Engineer: The target is a SnoaL-like domain-containing protein from Burkholderia pseudomallei.

Target sequence: MSNNMQTVRESYEAFHRRDLPGVLAALAPDVRWTHPDGMSPYGLGGTKHGHDEVIAFIRHVPTHIAEMRLAPDEFIESGERIVVLGTRRVTAVNGRSATLKFVHVWRFENGRAVTFEDHFDTAEMIRLITA

Starting nanobody, numbered sequentially: EVQLVESGGGLVQAGGFLRLSCELRGSTLKYSAMAWFRQAPGKEREFVAGMLLDTEYAEFVKGRFTISRDNAKSTVYLQMSSLKPEDTAIYFCARMDGFGSDMSEKNVDYWGRGTQVTVSS

Structure prediction before any mutation:
């Protein structure tokens, strides 16, 4: 297992534990951290720059999502990139739950992620979080 | 194992000053969401002050207390001034769920043992 792959796996473990310092440890200080623009009306879209903006994004998530459990399934490493395919159990603050697919794309430089992208069906997510 | 060690409590006259300290052990203080709570005799535990990116204060603080941190010492402080007898309580350091949207007690992951502050009239 490469050092980058170990870092990715450890980041998912930290997320599961709700260990914010552990999640940030995988990210470069100048990371570009991106979610689909379709989520922007909910404060959950666009690109965040650096640790402070990532923290602000993470702390905004509970406005719409009460709980999220990730189940990474497949890890594909190609050069400096790691692609993770999986599902996540999402419980919206309205009480509704669903299992949704995700794709995460990580790109590394010097042992830390310089980009992170969360790709998913925004129509499914929006239907879940809106009543 | 995460541990929180409070110190600096004691007896002080009304109008006085105290500085409470809380050392975080077993985890990194930087990017940890940290807070102070207090519990007066016979009352529910209540939020006093917290910090992660920004600071947050309970309304009864009204600028009398300041929360701060020193990441190199792994220590969070509560500087208390203009103390009143109503501030008499056990003060608890807490490490908050950093994923939580607020500093409510339901989002506390770890509690310190508490330190007694007694303000005489």
């Amino acid at each position: 297992m490469s050092n980058n792959m170990q870092t990715v796996r450890e980041s998912y473990e930290a997320f599961h534990r709700r260990d914010l310092p552990g999640v940030l440890a995988a990210l470069a200080p100048d990371v570009r951290w991106t979610h689909p623009d379709g989520m922007s009306p909910y404060g959950l879209g666009g690109t965040k720059h650096g640790h402070d903006e990532v923290i602000a994004f993470i702390r905004h998530v509970p406005t719409h999502i009460a709980e999220m459990r990730l189940a990474p399934d497949e890890f594909i490493e190609s050069g400096e990139r790691i692609v993770v395919l999986g599902t996540r159990r999402v419980t919206a603050v309205n009480g509704r739950s669903a299992t949704l697919k995700f794709v995460h794309v990580w790109r590394f430089e010097n042992g830390r992620a310089v980009t992170f992208e969360d790709h998913f069906d925004t129509a499914e997510m929006i239907r879940l979080i809106t009543a | 194992e995460v541990q929180l060690v409070e110190s600096g409590g004691g007896l002080v006259q009304a109008g006085g000053f105290l500085r409470l300290s809380c050392e975080l052990r077993g985890s990194t203080l930087k990017y940890s969401a940290m807070a102070w709570f207090r519990q007066a005799p016979g009352k529910e535990r209540e939020f006093v002050a917290g910090m992660l990116l920004d600071t947050e204060y309970a309304e009864f603080v009204k600028g009398r207390f300041t929360i701060s941190r020193d990441n190199a010492k792994s220590t969070v402080y509560l500087q208390m001034s203009s103390l009143k007898p109503e501030d008499t309580a056990i003060y608890f350091c807490a490490r908050m769920d950093g994923f939580g949207s607020d500093m409510s007690e339901k989002n506390v992951d770890y509690w310190g043992r508490g330190t007694q502050v007694t303000v005489s009239s």

Analyst: All structures and binding outcomes here are computed predictions, not measurements.

Engineer: What does Y31L do in the nanobody's CDR1?

Analyst: Predicted affinity falls. Y31 lies against the target's helical residues L24, H51 and I55 and hydrogen-bonds to H51. Leucine keeps only L24, probably because it lacks the ring's reach and the hydroxyl.

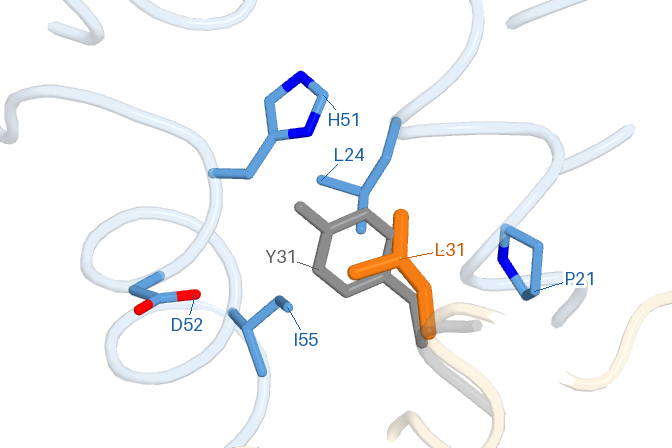
Y31L near target L24, H51 and I55, with the old side chain gray, the new one orange and target residues blue. Only one of the repeated predictions is pictured each time, with dashes for its possible hydrogen bonds; the discussion ignores those that don't recur across predictions.

Engineer: And G100R, in CDR3?

Analyst: The modelled interaction gets stronger. Arginine preserves glycine's backbone hydrogen bond to target R59, while adding contact with P62 and a hydrogen bond to the backbone of A66. That extra reach plausibly explains the gain, and G100R enters the baseline.

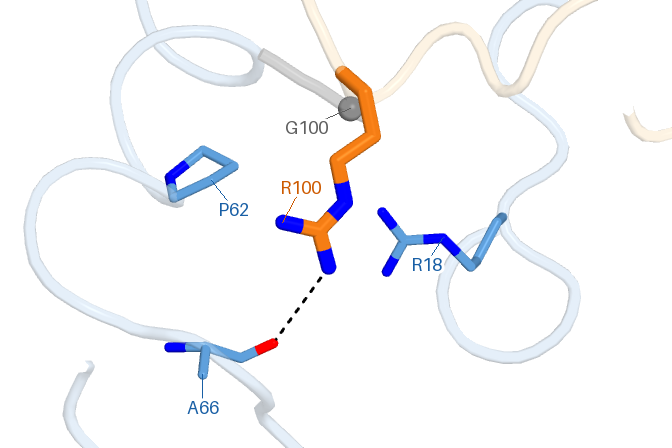
G100R with target R18, P62 and A66.

Engineer: How does Y31L fare on this new baseline?

Analyst: Predicted binding is again reduced. Leucine touches target P21 and L24 but gives up H51 and I55. Tyrosine shows no hydrogen bond to H51 in this baseline, so its advantage seems to lie largely in the ring's fit.

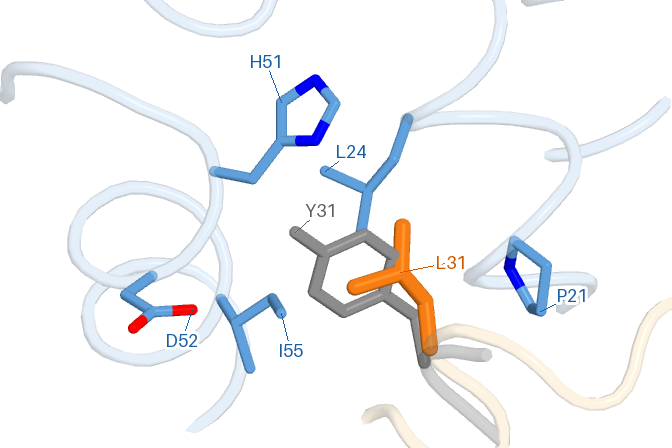
Y31L with target P21, L24, H51 and I55.

Engineer: What about S32T, next door?

Analyst: It is predicted to be neutral. Serine and threonine both only graze target P21, so the added methyl apparently has little to press against. The baseline keeps serine.

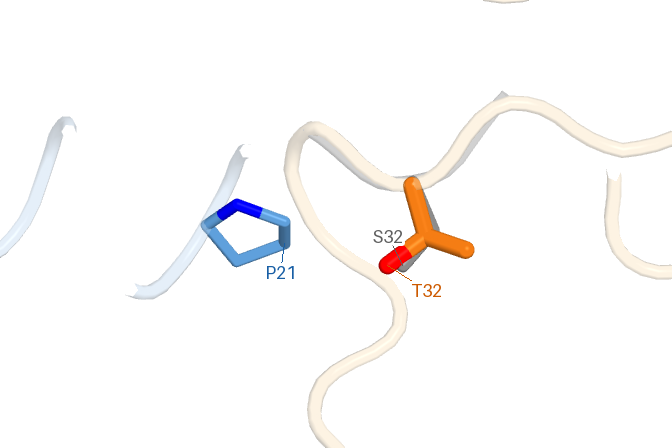
S32T beside target P21.

Engineer: Suppose Y31H, F99W and S101D come together.

Analyst: Predicted affinity falls sharply. H31 retains tyrosine's partners, adds target P21 and hydrogen-bonds to H51. In CDR3, W99 trades target L20 for V23 and bonds to the R18 backbone, while D101 forms a salt bridge with target R59. The new polar contacts don't rescue this mutant, and no mutation can be blamed individually.

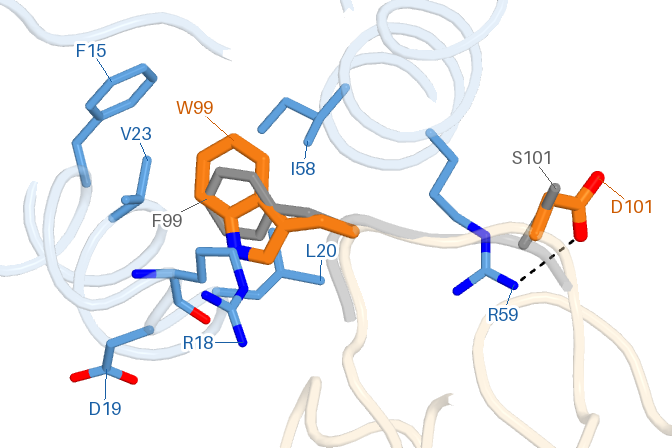
F99W and S101D with target F15, R18, L20, V23 and R59.

Engineer: What happens with F99L alone?

Analyst: The mutant is much less likely to bind, by the model. Leucine meets the same target residues as phenylalanine: F15, R18, L20 and I58. Contact partners therefore don't explain the loss, though a flat aromatic ring may fill this mostly hydrophobic patch better.

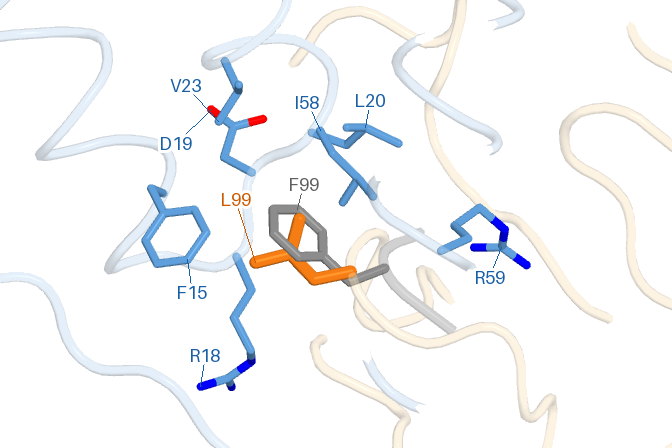
F99L among target F15, R18, L20 and I58.

Engineer: How about L52Y in CDR2?

Analyst: The modelled interaction gets much weaker. L52 rests against target I55 and R59, and tyrosine also reaches L20. However, binder L53 loses target D52, and binder G98 and R100 lose their backbone hydrogen bonds to R59. The larger ring seems to unsettle the surrounding interface.

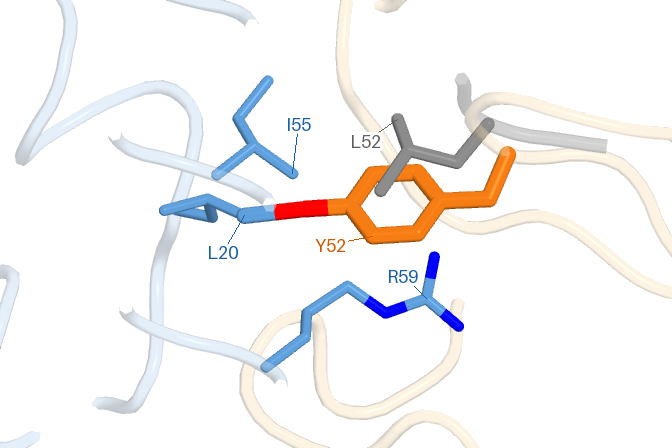
L52Y with target L20, I55 and R59.

Engineer: And L52F with R100L and S101G?

Analyst: This combination is predicted to be strongly deleterious. Like tyrosine, F52 reaches target L20 while binder L53 loses target D52. L100 keeps the R59 and P62 contacts but drops the bond to A66, and position 101 still only brushes R59. Crowding at 52 is plausible, but the mutations aren't separated.

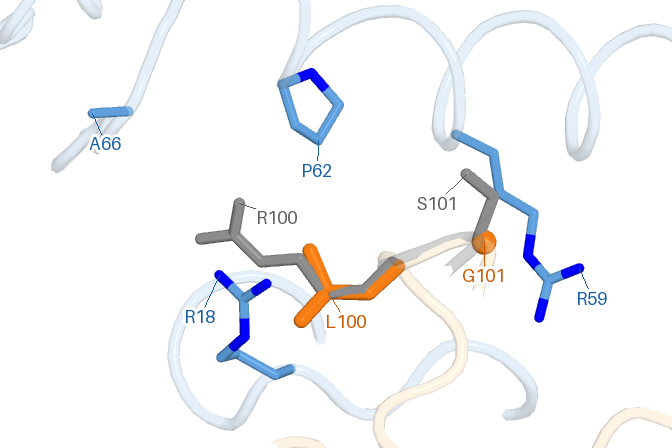
R100L and S101G with target R59, P62 and A66.

Engineer: What comes of R100E, S101G and K106E?

Analyst: Predicted binding is essentially unchanged, so the baseline stands. E100 gives up target P62 and A66 but keeps the backbone bond to R59 and forms a salt bridge with R18, which may compensate. G101 skims R59 as serine does, and neither residue at 106 holds a lasting target contact.

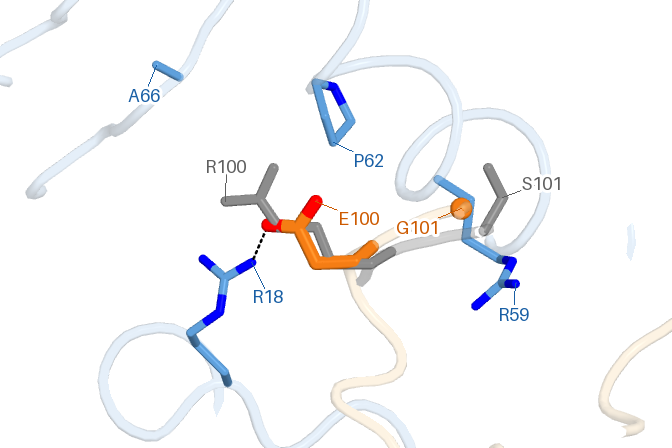
R100E and S101G with target R18, R59, P62 and A66.

Engineer: What if Y31F, L53V and D97R are combined?

Analyst: Predicted affinity drops steeply, and the model cannot place the nanobody reliably, so new contacts can't be read. In the baseline, Y31 meets target L24, H51 and I55, L53 meets target D52 and I55, and D97 in CDR3 forms a salt bridge with target R18. Arginine at 97 could turn that attraction into repulsion, but the other mutations may matter too.

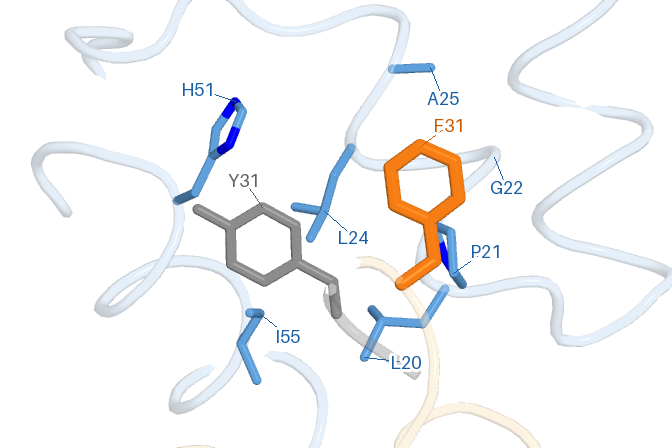
Y31F, laid onto the earlier design's pose, near target L24, H51 and I55.

Engineer: What does L53F do by itself?

Analyst: Predicted binding is greatly reduced. Phenylalanine touches target D52 and I55 just as leucine does, so the contacts give no clear reason. Perhaps the rigid ring sits less comfortably against this helix.

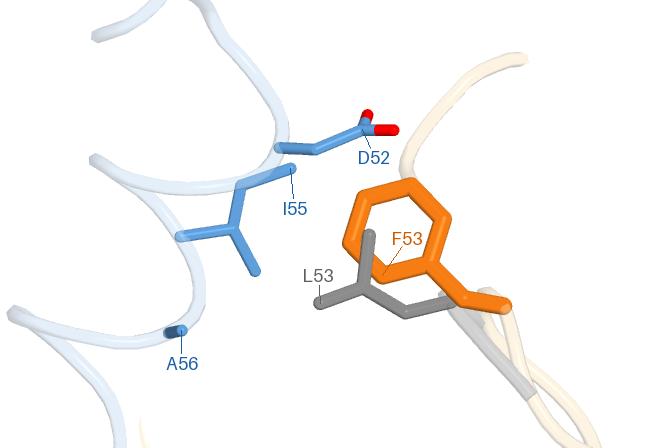
L53F with target D52, I55 and A56.

Engineer: And Y31H, R100Y and S101M together?

Analyst: By the model, binding becomes far less likely. H31 keeps target L24 and I55 but loses H51. Y100 retains the backbone bond to R59 and exchanges P62 and A66 for packing and a hydrogen bond with R18. M101 lies against R59 with a backbone hydrogen bond, and binder L52 gains target L20. The gains evidently don't offset the changes, though the cause is unresolved.

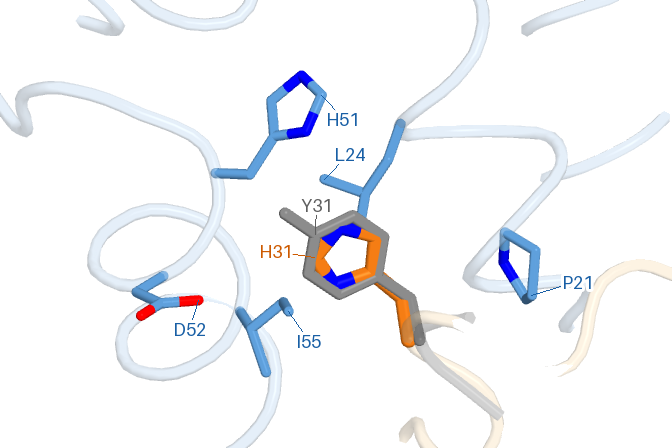
Y31H with target L24, H51 and I55.

Engineer: How does F99W behave on its own?

Analyst: It is predicted to be highly deleterious. Tryptophan keeps target F15, R18 and I58 and hydrogen-bonds to the R18 backbone, but loses L20. Since the smaller leucine also fares badly, this patch appears to suit phenylalanine's particular size and shape.

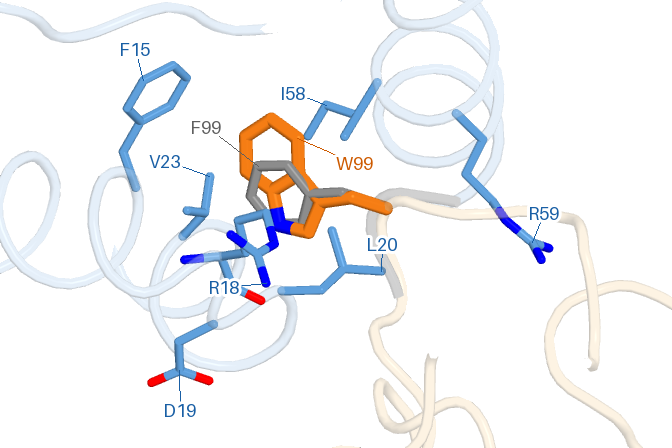
F99W among target F15, R18, L20 and I58.

Engineer: What about S32T, D54N and S101P?

Analyst: Predicted affinity rises, and all three join the baseline. T32 still just grazes target P21, and position 54 in CDR2 has no stable target contact either way. P101 swaps serine's glancing touch on R59 for packing against target P62, and may stiffen CDR3. Proline is a plausible contributor, especially as S32T alone is neutral, but nothing separates it from D54N.

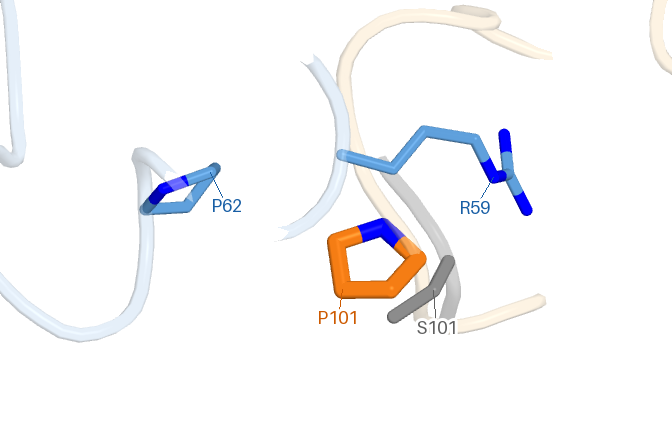
S101P with target R59 and P62.

Engineer: Now M96E, P101S and M103F, all in CDR3?

Analyst: The modelled interaction weakens. S101 loses target P62, F103 loses methionine's faint touch on R59, and position 96 stays without a steady contact. Elsewhere, binder L52 loses target I55, binder D109 loses the salt bridge it makes with target R18 in the baseline, and binder R100 comes close to the like-charged R18. This fits a useful role for proline without isolating it.

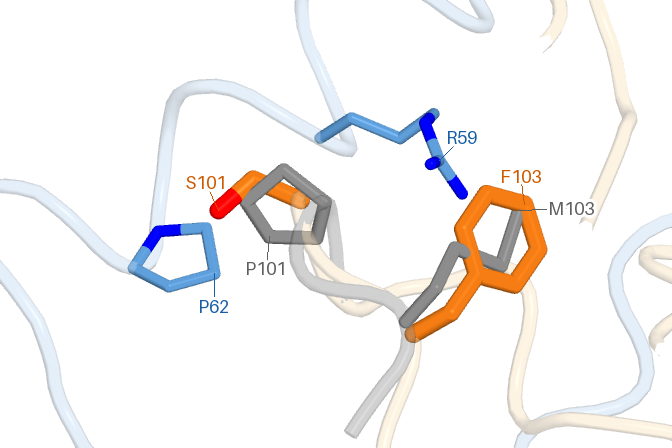
P101S and M103F with target R59 and P62.

Engineer: What does L53W give?

Analyst: Predicted binding is severely reduced. Leucine sits against target D52 and I55, whereas the tryptophan mutant has no trustworthy placement. Together with L53F, this suggests that the helix face accommodates aromatic bulk poorly here.

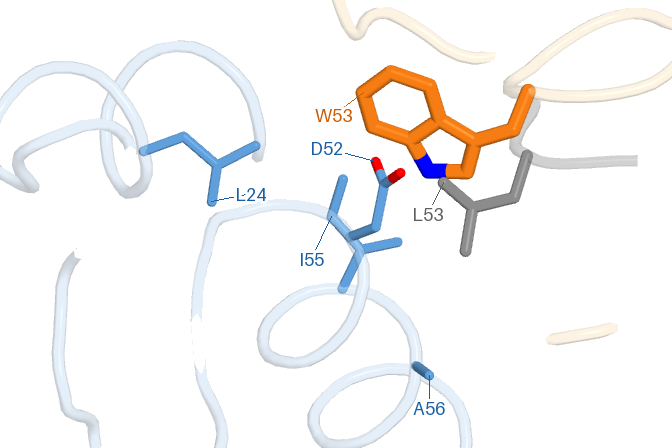
L53W near target D52, I55 and A56.

Engineer: And T32S, G98L and R100L?

Analyst: The mutant is far less likely to bind, according to the model, which finds no dependable arrangement for the complex. In the baseline, T32 skims target P21, while G98 and R100 bond to R59 through their backbones. A side chain at 98 might obstruct that close approach, but this remains an inference with three mutations present.

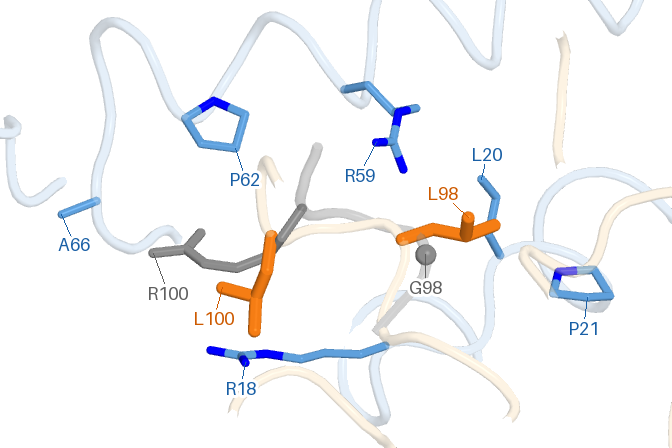
G98L and R100L near target R18, L20, R59 and P62.

Engineer: How does Y31L do on the current baseline?

Analyst: Predicted affinity falls, this time by a large margin. Leucine holds only target L24, losing tyrosine's H51 and I55. The changes elsewhere apparently don't make up for the missing ring.

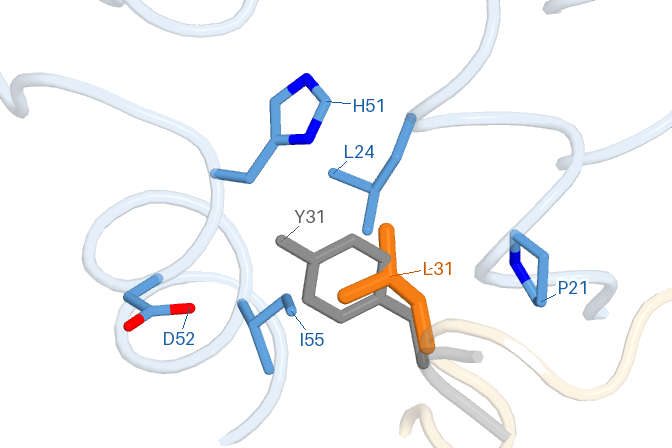
Y31L with target L24, H51 and I55.

Engineer: Which design comes out best overall?

Analyst: The one carrying S32T, D54N, G100R and S101P. Its predicted binding is greatly improved over the start, and the model is confident in its interface.

Final sequence: EVQLVESGGGLVQAGGFLRLSCELRGSTLKYTAMAWFRQAPGKEREFVAGMLLNTEYAEFVKGRFTISRDNAKSTVYLQMSSLKPEDTAIYFCARMDGFRPDMSEKNVDYWGRGTQVTVSS

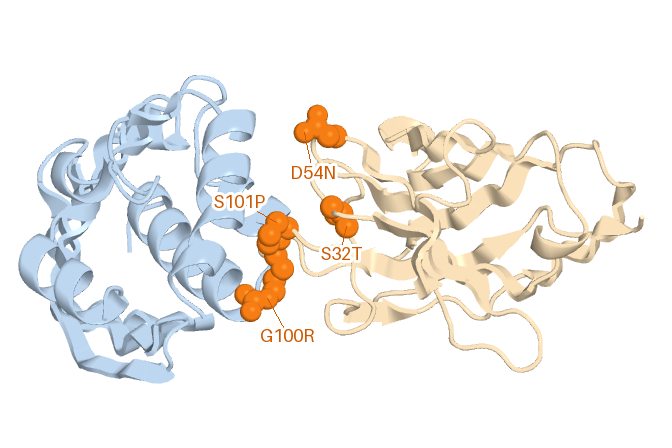
The final complex, target pale blue and binder pale orange, with side chains that differ from the start as orange spheres.

Engineer: So what does this target want from a binder?

Analyst: The predictions favor closely fitted side chains on its mostly helical surface. That means tyrosine at binder 31 across target L24, H51 and I55, and phenylalanine at 99 against target F15, R18, L20 and I58. Leucines suit binder 52 and 53, flanking target I55.

The favored design also meets target R18 with the acidic D97 and D109, bonds to target R59 through the backbones of G98 and R100, and sets P101 against target P62. Arginine beats glycine at 100, although its P62 and A66 contacts are absent from the final model, and glutamate is tolerated there in one combination.

The predictions argue against leucine at 31 or 99, tryptophan at 99, and aromatic rings at 52 or 53. Positive charge at 97 and bulk at 98 are also suspect, though seen only alongside other mutations. An extra hydrogen bond or salt bridge is no reason to give up a good fit.